Side-Chain Replacements in a Nanobody Against a Bacillota Metallopeptidase Family Protein

The target was a metallopeptidase family protein from Bacillota, possibly a single domain of it, and the binder was a nanobody of 113 residues. All structures and binding effects described here were predicted by computation, and none was measured in the laboratory.

Target sequence: MNNFPSIDEVHDILDEIAQEIPDVFFKELNQGILLLPEHKLHFESRTRDKLYIMGEYRKSITGRQIIMYYGSFERLYKGMSKERLYEKLKDTLLHEFTHHLESLAGEVGLEVKDSKDLRKYRNRLT

Starting nanobody sequence: QVQLVESGGGLVQPGRSLRLSCAASGYAFSKRRLAWYRQAPGKQRELVASITPGGSTNYADSVKGRFTISRDNGKNTVYLQMNSLKPEDTAVYYCNVGYLSYWGQGTQVTVSS

Folding the sequences together gives this model.
């Protein structure tokens, strides 16, 4: 059967992943993590070779947010086991948190220590 | 699908109180962090209050001592009691269950003479 988890099921998986992320990483993430039902294609995407955007980090005058595109996961990972999908969702979410942490480090004028230490810490998370 | 319905907003005079409610459906409410956020025109959305499954609370400095978050797991409802309201509290208030957010319509709170 060609089943992919519902958007509600993916929401629960992402929420479970987010509960394991240290609270300090949510600093200034005032617009939160948003799971959108749509997919998104990279502007260089081709009709025969689609390039999906799985998530993105946005910083604007209104704040900071992480976006996850349910439709992109559904299209790219259709037929994937739930265990593998969990890891893909986790990898994407942590990637967007890396952008958030790098953005915060940039705001303190780069007197802040090298973001490599933050990435090493992130890579050692369970 | 998770559905969040905020209510209880309105127009009130400074110094008065309001109680906001948020009903959630389709969700394991009792095991989740609950939160209230607000967004005033031209400002960033901000966390106002949160409460853990174990009952620990956290508040923005601007509302400490005036606002109280609470939960009723039997009704799948989170509340925000807002006392001693100030014009600066004027905003659309949104509730949140878990760490992921759906941005609904929220409930408008206006504090004005």
């Amino acid at each position: 059967m060609n089943n992919f988890p519902s958007i509600d099921e993916v929401h629960d998986i992402l929420d479970e992943i987010a509960q394991e992320i240290p609270d300090v990483f949510f600093k200034e993430l005032n617009q939160g993590i948003l799971l959108l039902p749509e997919h998104k294609l990279h502007f260089e995407s081709r009709t025969r070779d689609k390039l999906y955007i799985m998530g993105e980090y946005r910083k604007s005058i209104t704040g900071r947010q992480i976006i996850m595109y349910y439709g992109s996961f559904e299209r790219l990972y259709k037929g994937m086991s739930k265990e593998r999908l969990y890891e893909k969702l986790k990898d994407t979410l942590l990637h967007e948190f890396t952008h958030h942490l790098e953005s915060l480090a940039g705001e303190v004028g780069l007197e802040v220590k090298d973001s490599k230490d933050l990435r090493k810490y992130r890579n050692r998370l369970t | 699908q998770v559905q969040l319905v905020e209510s209880g907003g309105g127009l009130v005079q400074p110094g008065r109180s309001l109680r906001l409610s948020c009903a959630a459906s389709g969700y394991a409410f009792s095991k989740r962090r609950l939160a209230w956020y607000r967004q005033a025109p031209g400002k960033q959305r901000e966390l106002v209050a949160s409460i853990t499954p174990g009952g620990s609370t956290n508040y923005a400095d601007s509302v400490k001592g005036r606002f109280t978050i609470s939960r009723d797991n039997g009704k799948n409802t989170v509340y925000l009691q807002m006392n001693s309201l100030k014009p600066e509290d004027t905003a659309v208030y949104y509730c949140n269950v878990g760490y992921l957010s759906y941005w609904g319509q929220g409930t408008q709170v206006t504090v004005s003479s």

Residues are numbered sequentially along each chain, without an antibody numbering scheme. The site on the target comprised a helical face bearing His11, Leu14, Asp15, Ala18 and Gln19, the nearby Asp23 and Phe26, a strand containing Ile33 and Leu34, and loops around Gln31 and Ile61.

In the starting model, the nanobody's CDR3 loop lay against both helix and strand, Arg32 of CDR1 formed a salt bridge to the target's Asp12, and framework residues reached the target's loops. Each mutant was compared with its parent sequence, meaning the best design up to that point.

With glutamate in place of Leu100 in CDR3, the nanobody was predicted to be a weaker hit than the parent sequence. Leucine had packed against the target's His11, Leu14, Asp15, Ile33 and Leu35, whereas the mutant could not be placed reliably. A carboxylate was probably ill suited to a largely nonpolar patch bordered by an aspartate.

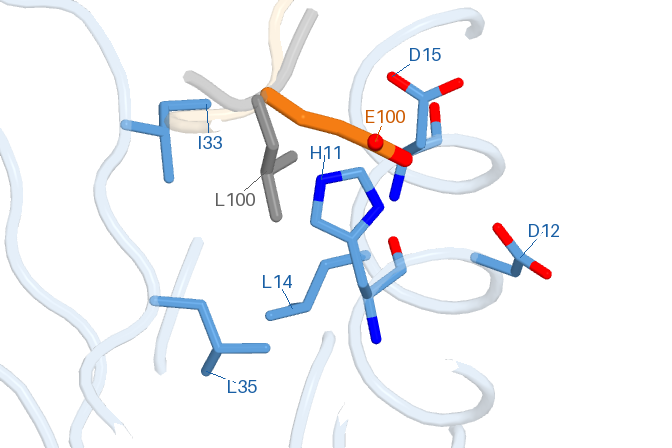
Glutamate (orange) in place of Leu100 (gray), laid onto the earlier pose, with the target's His11, Leu14, Asp15, Ile33 and Leu35 in blue. The close-ups each come from a single predicted structure, whose polar contacts are dashed; some don't hold up in repeat predictions, and the text doesn't count them.

Tyrosine in place of Arg32 in CDR1 was expected to lower affinity for the target. The replacement removed the positive charge that had paired with the target's Asp12, and the binding position became uncertain. This suggested that the acidic helix favored a basic partner.

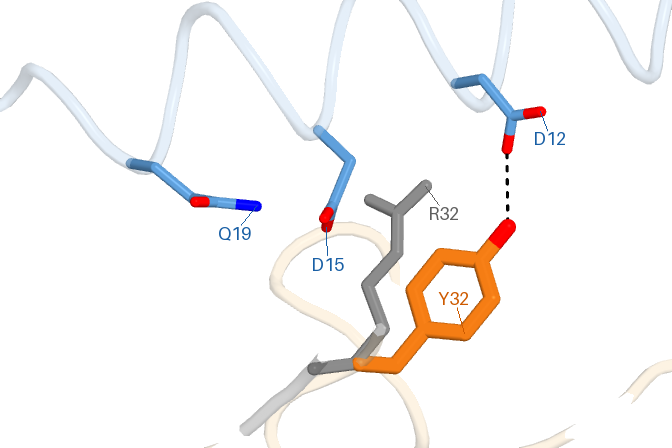
Tyrosine in place of Arg32, with the target's Asp12, Asp15 and Gln19.

Predicted binding by the mutant with methionine in place of Leu100 far surpassed that of the parent sequence. Methionine kept leucine's contacts with the target, except that with Leu35. Although the nanobody's Tyr102 left His11, its Tyr99 gained a backbone hydrogen bond with the target's Ile33, and its Ser101 gained packing against Leu34 and a hydrogen bond to Gln65. The flexible, unbranched side chain may have let CDR3 settle more closely along the strand. This mutant became the parent sequence.

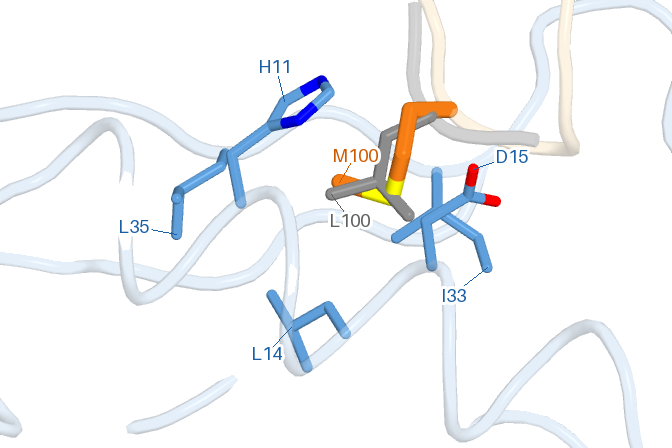
Methionine in place of Leu100, with the target's His11, Leu14, Asp15, Ile33 and Leu35.

With asparagine in place of Gly98 in CDR3, the nanobody was a stronger predicted hit than the parent sequence. Glycine had only grazed the target's Asp15 and Gln19. Asparagine hydrogen-bonded to both the backbone and the side chain of Asp15 and packed against Ala18 and Gln19, taking over from the neighboring Tyr99 along the helix. The nanobody's Arg33 also gained a hydrogen bond to the backbone of the target's Ile21. A small amide apparently suited this polar surface, and the new parent sequence carried both Asn98 and Met100.

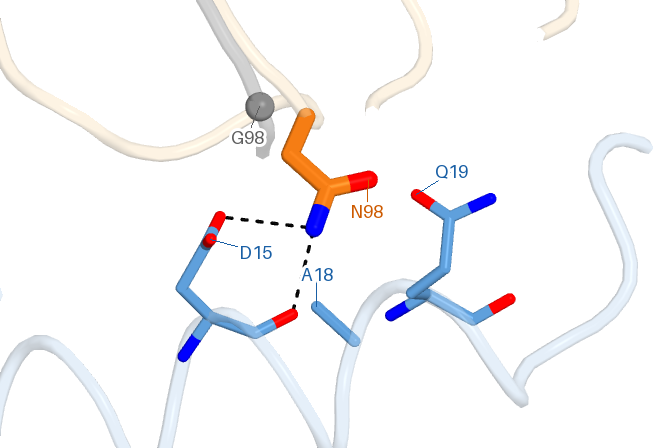
Asparagine in place of Gly98, with the target's Asp15, Ala18 and Gln19.

Asparagine in place of Ser101 in CDR3 was expected to reduce affinity. Hydrogen bonds to the backbone of the target's Gln31 and Ile33 survived, as did packing against Leu34. Serine's hydrogen bond to Gln65 and its packing against Gly32 and Ile33 were lost, suggesting that there was little room beside the strand.

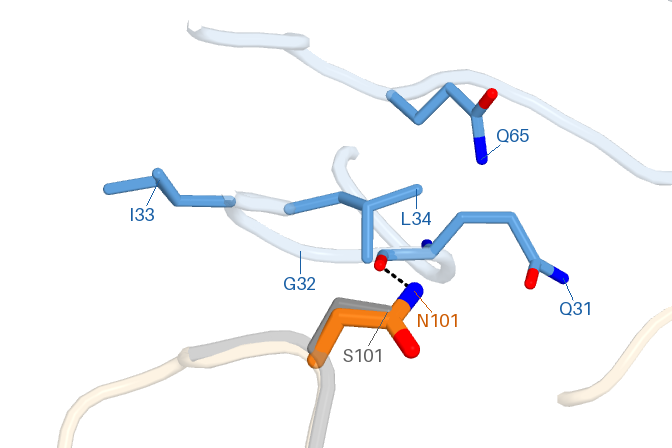
Asparagine in place of Ser101, with the target's Gln31, Gly32, Ile33, Leu34 and Gln65.

Modelled binding with tryptophan in place of Ser101 trailed far behind that of the parent sequence. Tryptophan contacted the target's Gln31 and Gly32 but lost Leu34, Gln65 and the backbone pairing with Ile33. The bulky ring probably pushed CDR3 off the strand, and new contacts between the nanobody's Tyr102 and the target's His11 did not compensate.

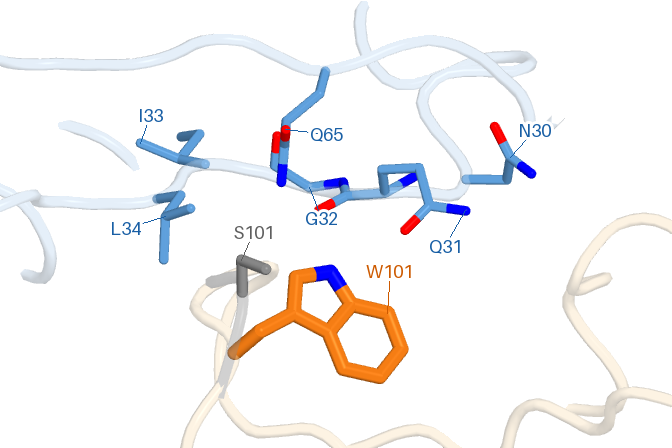
Tryptophan in place of Ser101, with the target's Gln31, Gly32, Ile33, Leu34 and Gln65.

Serine in place of Tyr99 in CDR3 gave a much weaker predicted hit than the parent sequence. Like tyrosine, serine touched the target's Phe26 and paired with the backbone of Ile33. Elsewhere, the nanobody's Arg32 gained contact with Gln19, while its Ser101 lost the hydrogen bond to Gln65. A small polar group presumably covered Phe26 less well than an aromatic ring had.

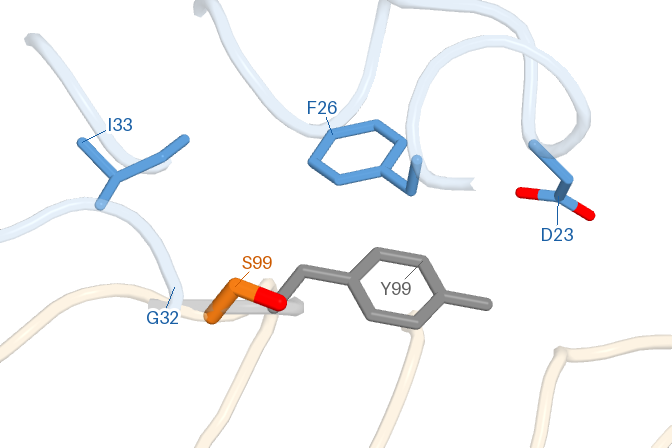
Serine in place of Tyr99, with the target's Asp23, Phe26, Gly32 and Ile33.

Asparagine in place of Tyr99 was expected to lower affinity sharply. Its partners on the target were still Phe26 and Ile33, so the contacts alone did not explain the result. As with serine, the loss of the large ring was a plausible cause.

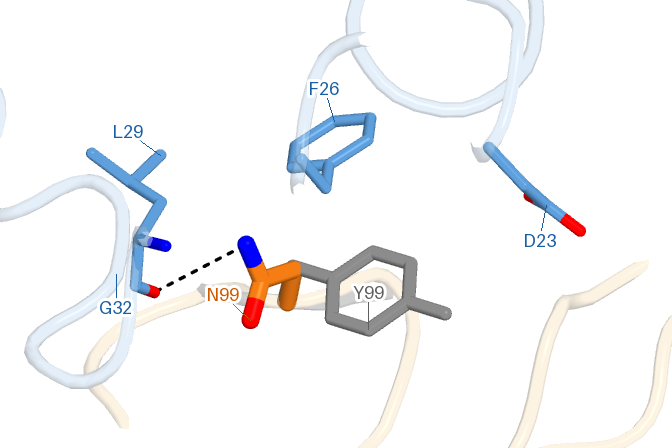
Asparagine in place of Tyr99, with the target's Asp23, Phe26, Leu29 and Gly32.

Computed binding with valine in place of Asn98 fell far short of that of the parent sequence, and no dependable arrangement of the complex emerged. Valine's side chain could not reproduce asparagine's hydrogen bonding to the target's Asp15. Because glycine had been accommodated here, branching close to the backbone may also have crowded the helix.

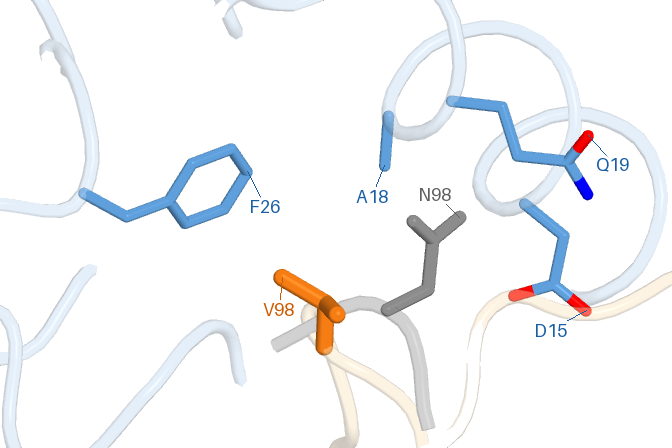
Valine in place of Asn98, with the target's Asp15, Ala18, Gln19 and Phe26.

With tyrosine in place of Arg33 in CDR1, the nanobody was predicted to be a far weaker hit. Arginine had formed a salt bridge with the target's Asp23, hydrogen-bonded to the backbone of Ala18 and Ile21, and packed against Gln19, Asp23 and Phe26. Tyrosine kept only the packing against Gln19 and Asp23. A new hydrogen bond from the nanobody's Ser50 to Asp23 was apparently a poor substitute for the guanidinium group, which offers both a charge and hydrogen-bond donors.

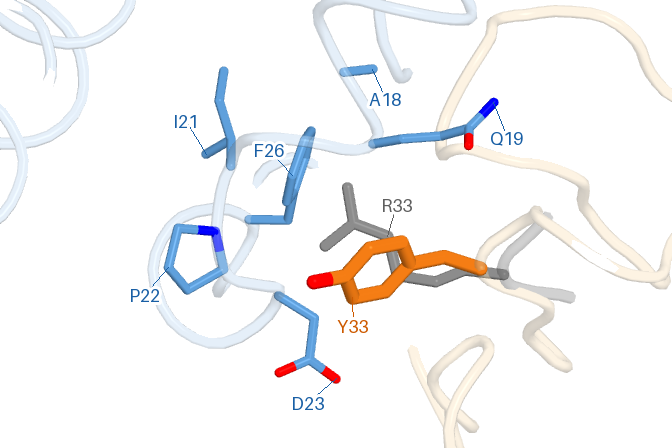
Tyrosine in place of Arg33, with the target's Ala18, Gln19, Ile21, Asp23 and Phe26.

Serine in place of Arg32 was expected to cause a large drop in affinity. In the current parent sequence, this arginine packed against the target's Asp15 and formed its salt bridge there. Serine made no persistent contact, and the nanobody adopted a different pose, suggesting that the charge pair had helped to orient it.

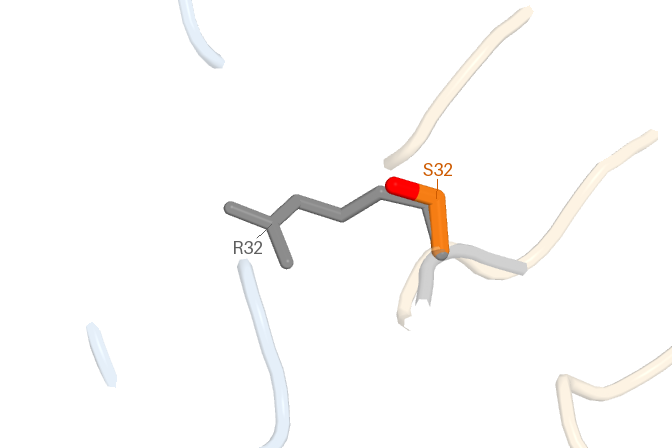
Serine in place of Arg32, with the old binder laid onto the new pose and no target residue close enough to be drawn.

Predicted binding with glutamate in place of Thr52 in CDR2 lagged far behind that of the parent sequence. Threonine had only brushed the target's Asp23, yet the mutant had no well-defined position on the target. Repulsion between the new carboxylate and Asp23 was a likely reason.

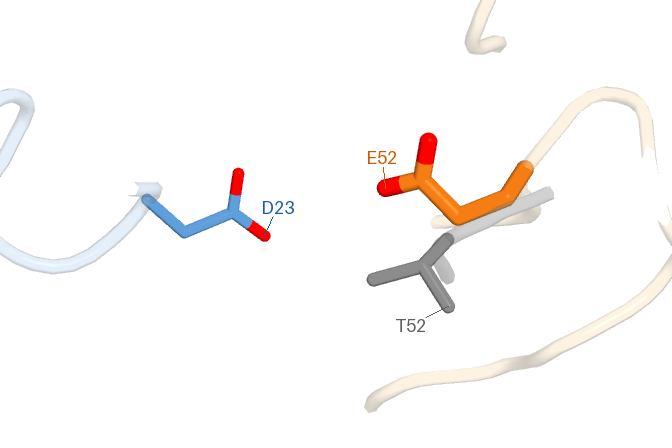
Glutamate in place of Thr52, with the target's Asp23.

Threonine in place of Lys31 in CDR1 gave a predicted hit comparable to the parent sequence, which was retained. Both residues made only marginal contact with the target's Gln19. Lacking an acidic partner, this positive charge appeared dispensable.

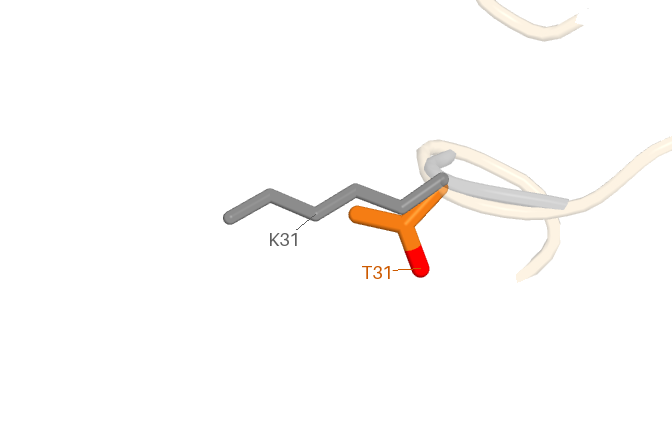
Threonine in place of Lys31, with no target residue close enough to be drawn.

Lysine in place of Tyr27 in CDR1 was expected to leave affinity essentially intact. Tyrosine had packed against the target's Asp15 and hydrogen-bonded to it, whereas lysine formed salt bridges with Asp12 and Asp15. One polar interaction with the acidic helix seemed to serve about as well as the other, and the parent sequence kept its tyrosine.

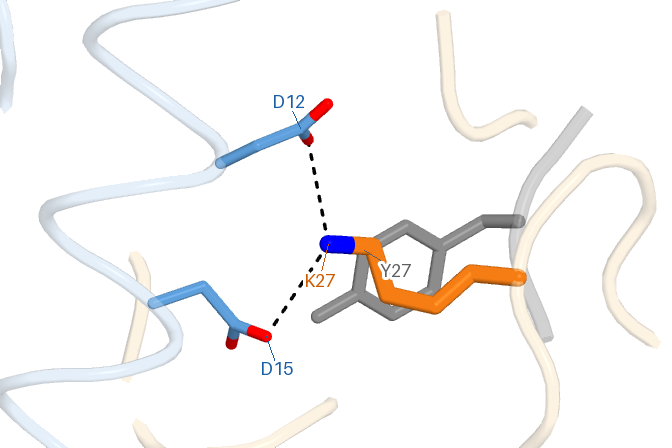
Lysine in place of Tyr27, with the target's Asp12 and Asp15.

Modelled binding with asparagine in place of Arg32 was much poorer than that of the parent sequence. The salt bridge to the target's Asp15 disappeared, and the nanobody took up another pose in which asparagine lay just within reach of Leu34. Together with tyrosine and serine, this implied that a neutral hydrogen-bonding group could not stand in for the long, charged arginine.

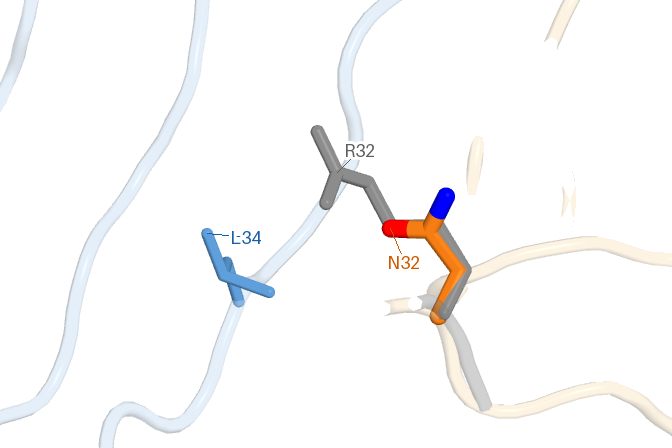
Asparagine in place of Arg32, with the old binder laid onto the new pose and the target's Leu34 shown.

With isoleucine in place of Met100, the nanobody was a far weaker predicted hit. Methionine had rested against the target's Leu14, Asp15 and Ile33, but the mutant could not be positioned with any certainty. Nonpolar character was evidently not enough, and isoleucine's branch at the beta carbon may have hindered the fit.

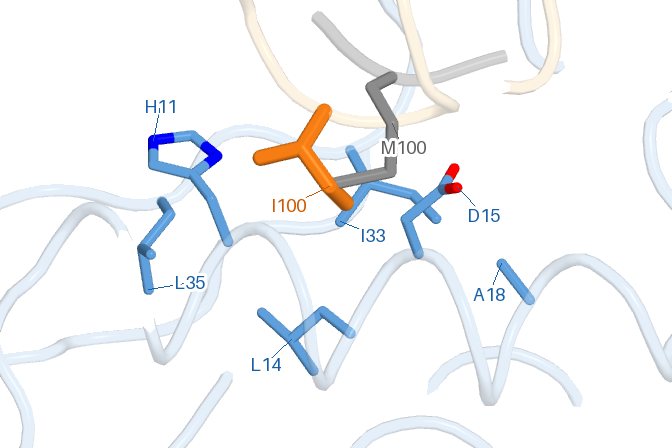
Isoleucine in place of Met100, with the target's His11, Leu14, Asp15 and Ile33.

Tryptophan in place of Tyr27 was expected to lower affinity. It made no lasting contact with the target, giving up tyrosine's hydrogen bond and packing at Asp15. The nanobody's Asn98 also lost its packing against Gln19, although its Tyr102 gained contact with His11. Unlike tyrosine or lysine, the indole seemed unable to present a polar tip to the acidic helix.

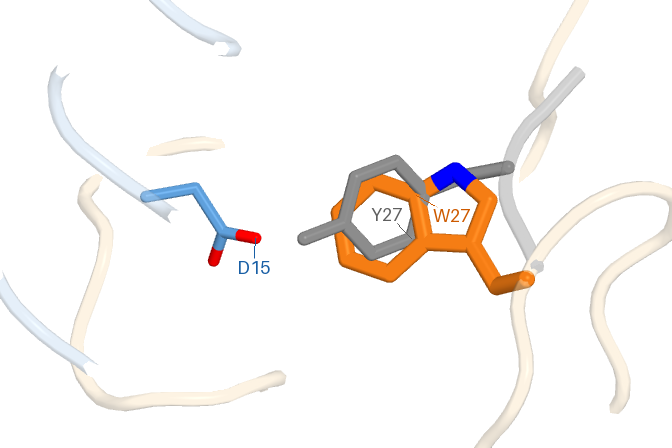
Tryptophan in place of Tyr27, with the target's Asp15.

Computed binding with tryptophan in place of Met100 resembled that of the parent sequence. Tryptophan preserved the packing against the target's Leu14, Asp15 and Ile33 and added a hydrogen bond to Asp15, and both it and the nanobody's Tyr102 engaged His11. The patch thus seemed to tolerate bulk farther from the backbone, but the added contacts brought no clear advantage, and methionine was kept.

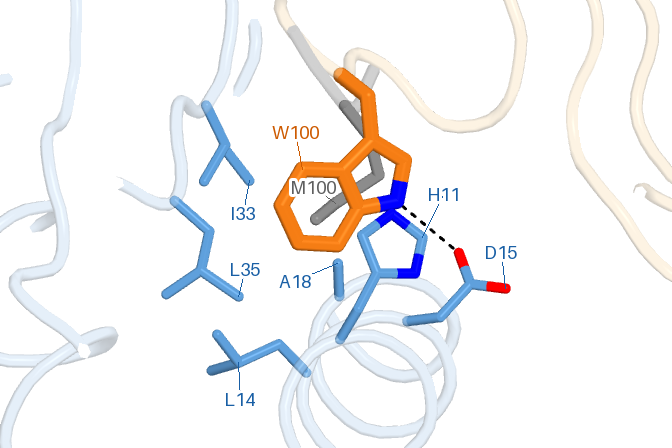
Tryptophan in place of Met100, with the target's His11, Leu14, Asp15 and Ile33.

Proline in place of Arg33 gave a much weaker predicted hit than the parent sequence. It scarcely reached the target's Asp23 and lost arginine's salt bridge and hydrogen bonds. In CDR3, Asn98 lost its packing against the target's Gln19 and Met100 its packing against Leu14, although Tyr102 gained contacts with His11. Removing arginine probably cost an anchor, and the rigid ring may also have distorted CDR1.

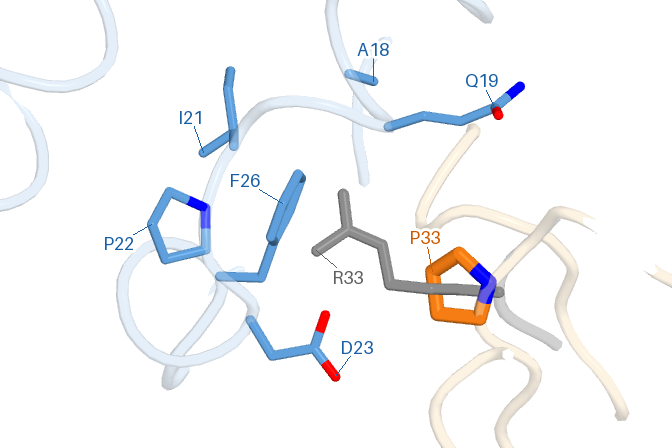
Proline in place of Arg33, with the target's Ala18, Gln19, Ile21, Asp23 and Phe26.

The best design overall carried asparagine in place of Gly98 and methionine in place of Leu100. It was predicted to bind far better than the starting nanobody, although its modelled interface was only moderately certain.

Final nanobody sequence: QVQLVESGGGLVQPGRSLRLSCAASGYAFSKRRLAWYRQAPGKQRELVASITPGGSTNYADSVKGRFTISRDNGKNTVYLQMNSLKPEDTAVYYCNVNYMSYWGQGTQVTVSS

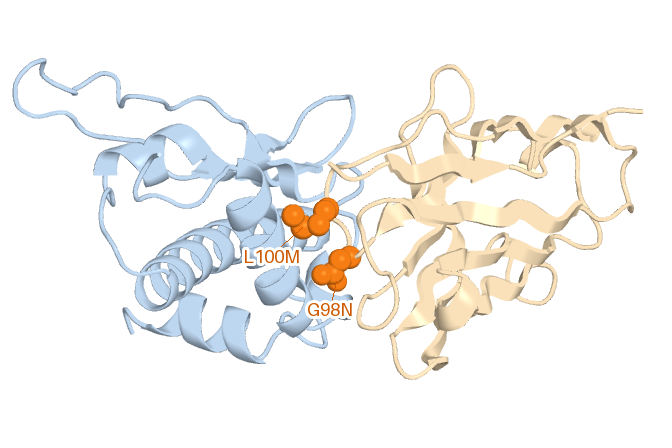
The final complex, with the target in pale blue, the nanobody in pale orange, and Asn98 and Met100 as orange spheres.

The predictions favored a binder that met the target's acidic residues with positive charges and hydrogen-bond donors: arginine at position 32 for Asp15, arginine at 33 for Asp23 and the nearby backbone, asparagine at 98 for Asp15, and tyrosine or lysine at 27. Along the rest of CDR3, they favored tyrosine at 99 against the target's Phe26, methionine or tryptophan at 100 against Leu14 and Ile33, and a small serine at 101 beside the strand and Gln65. The framework's Gln44 and Arg45 also hydrogen-bonded to the target's loops, but their contribution went untested. The changes to avoid, according to the predictions, were glutamate at 52 or 100, beta-branched residues at 98 or 100, tryptophan at 27, small polar residues at 99, larger residues at 101, and the loss of either CDR1 arginine.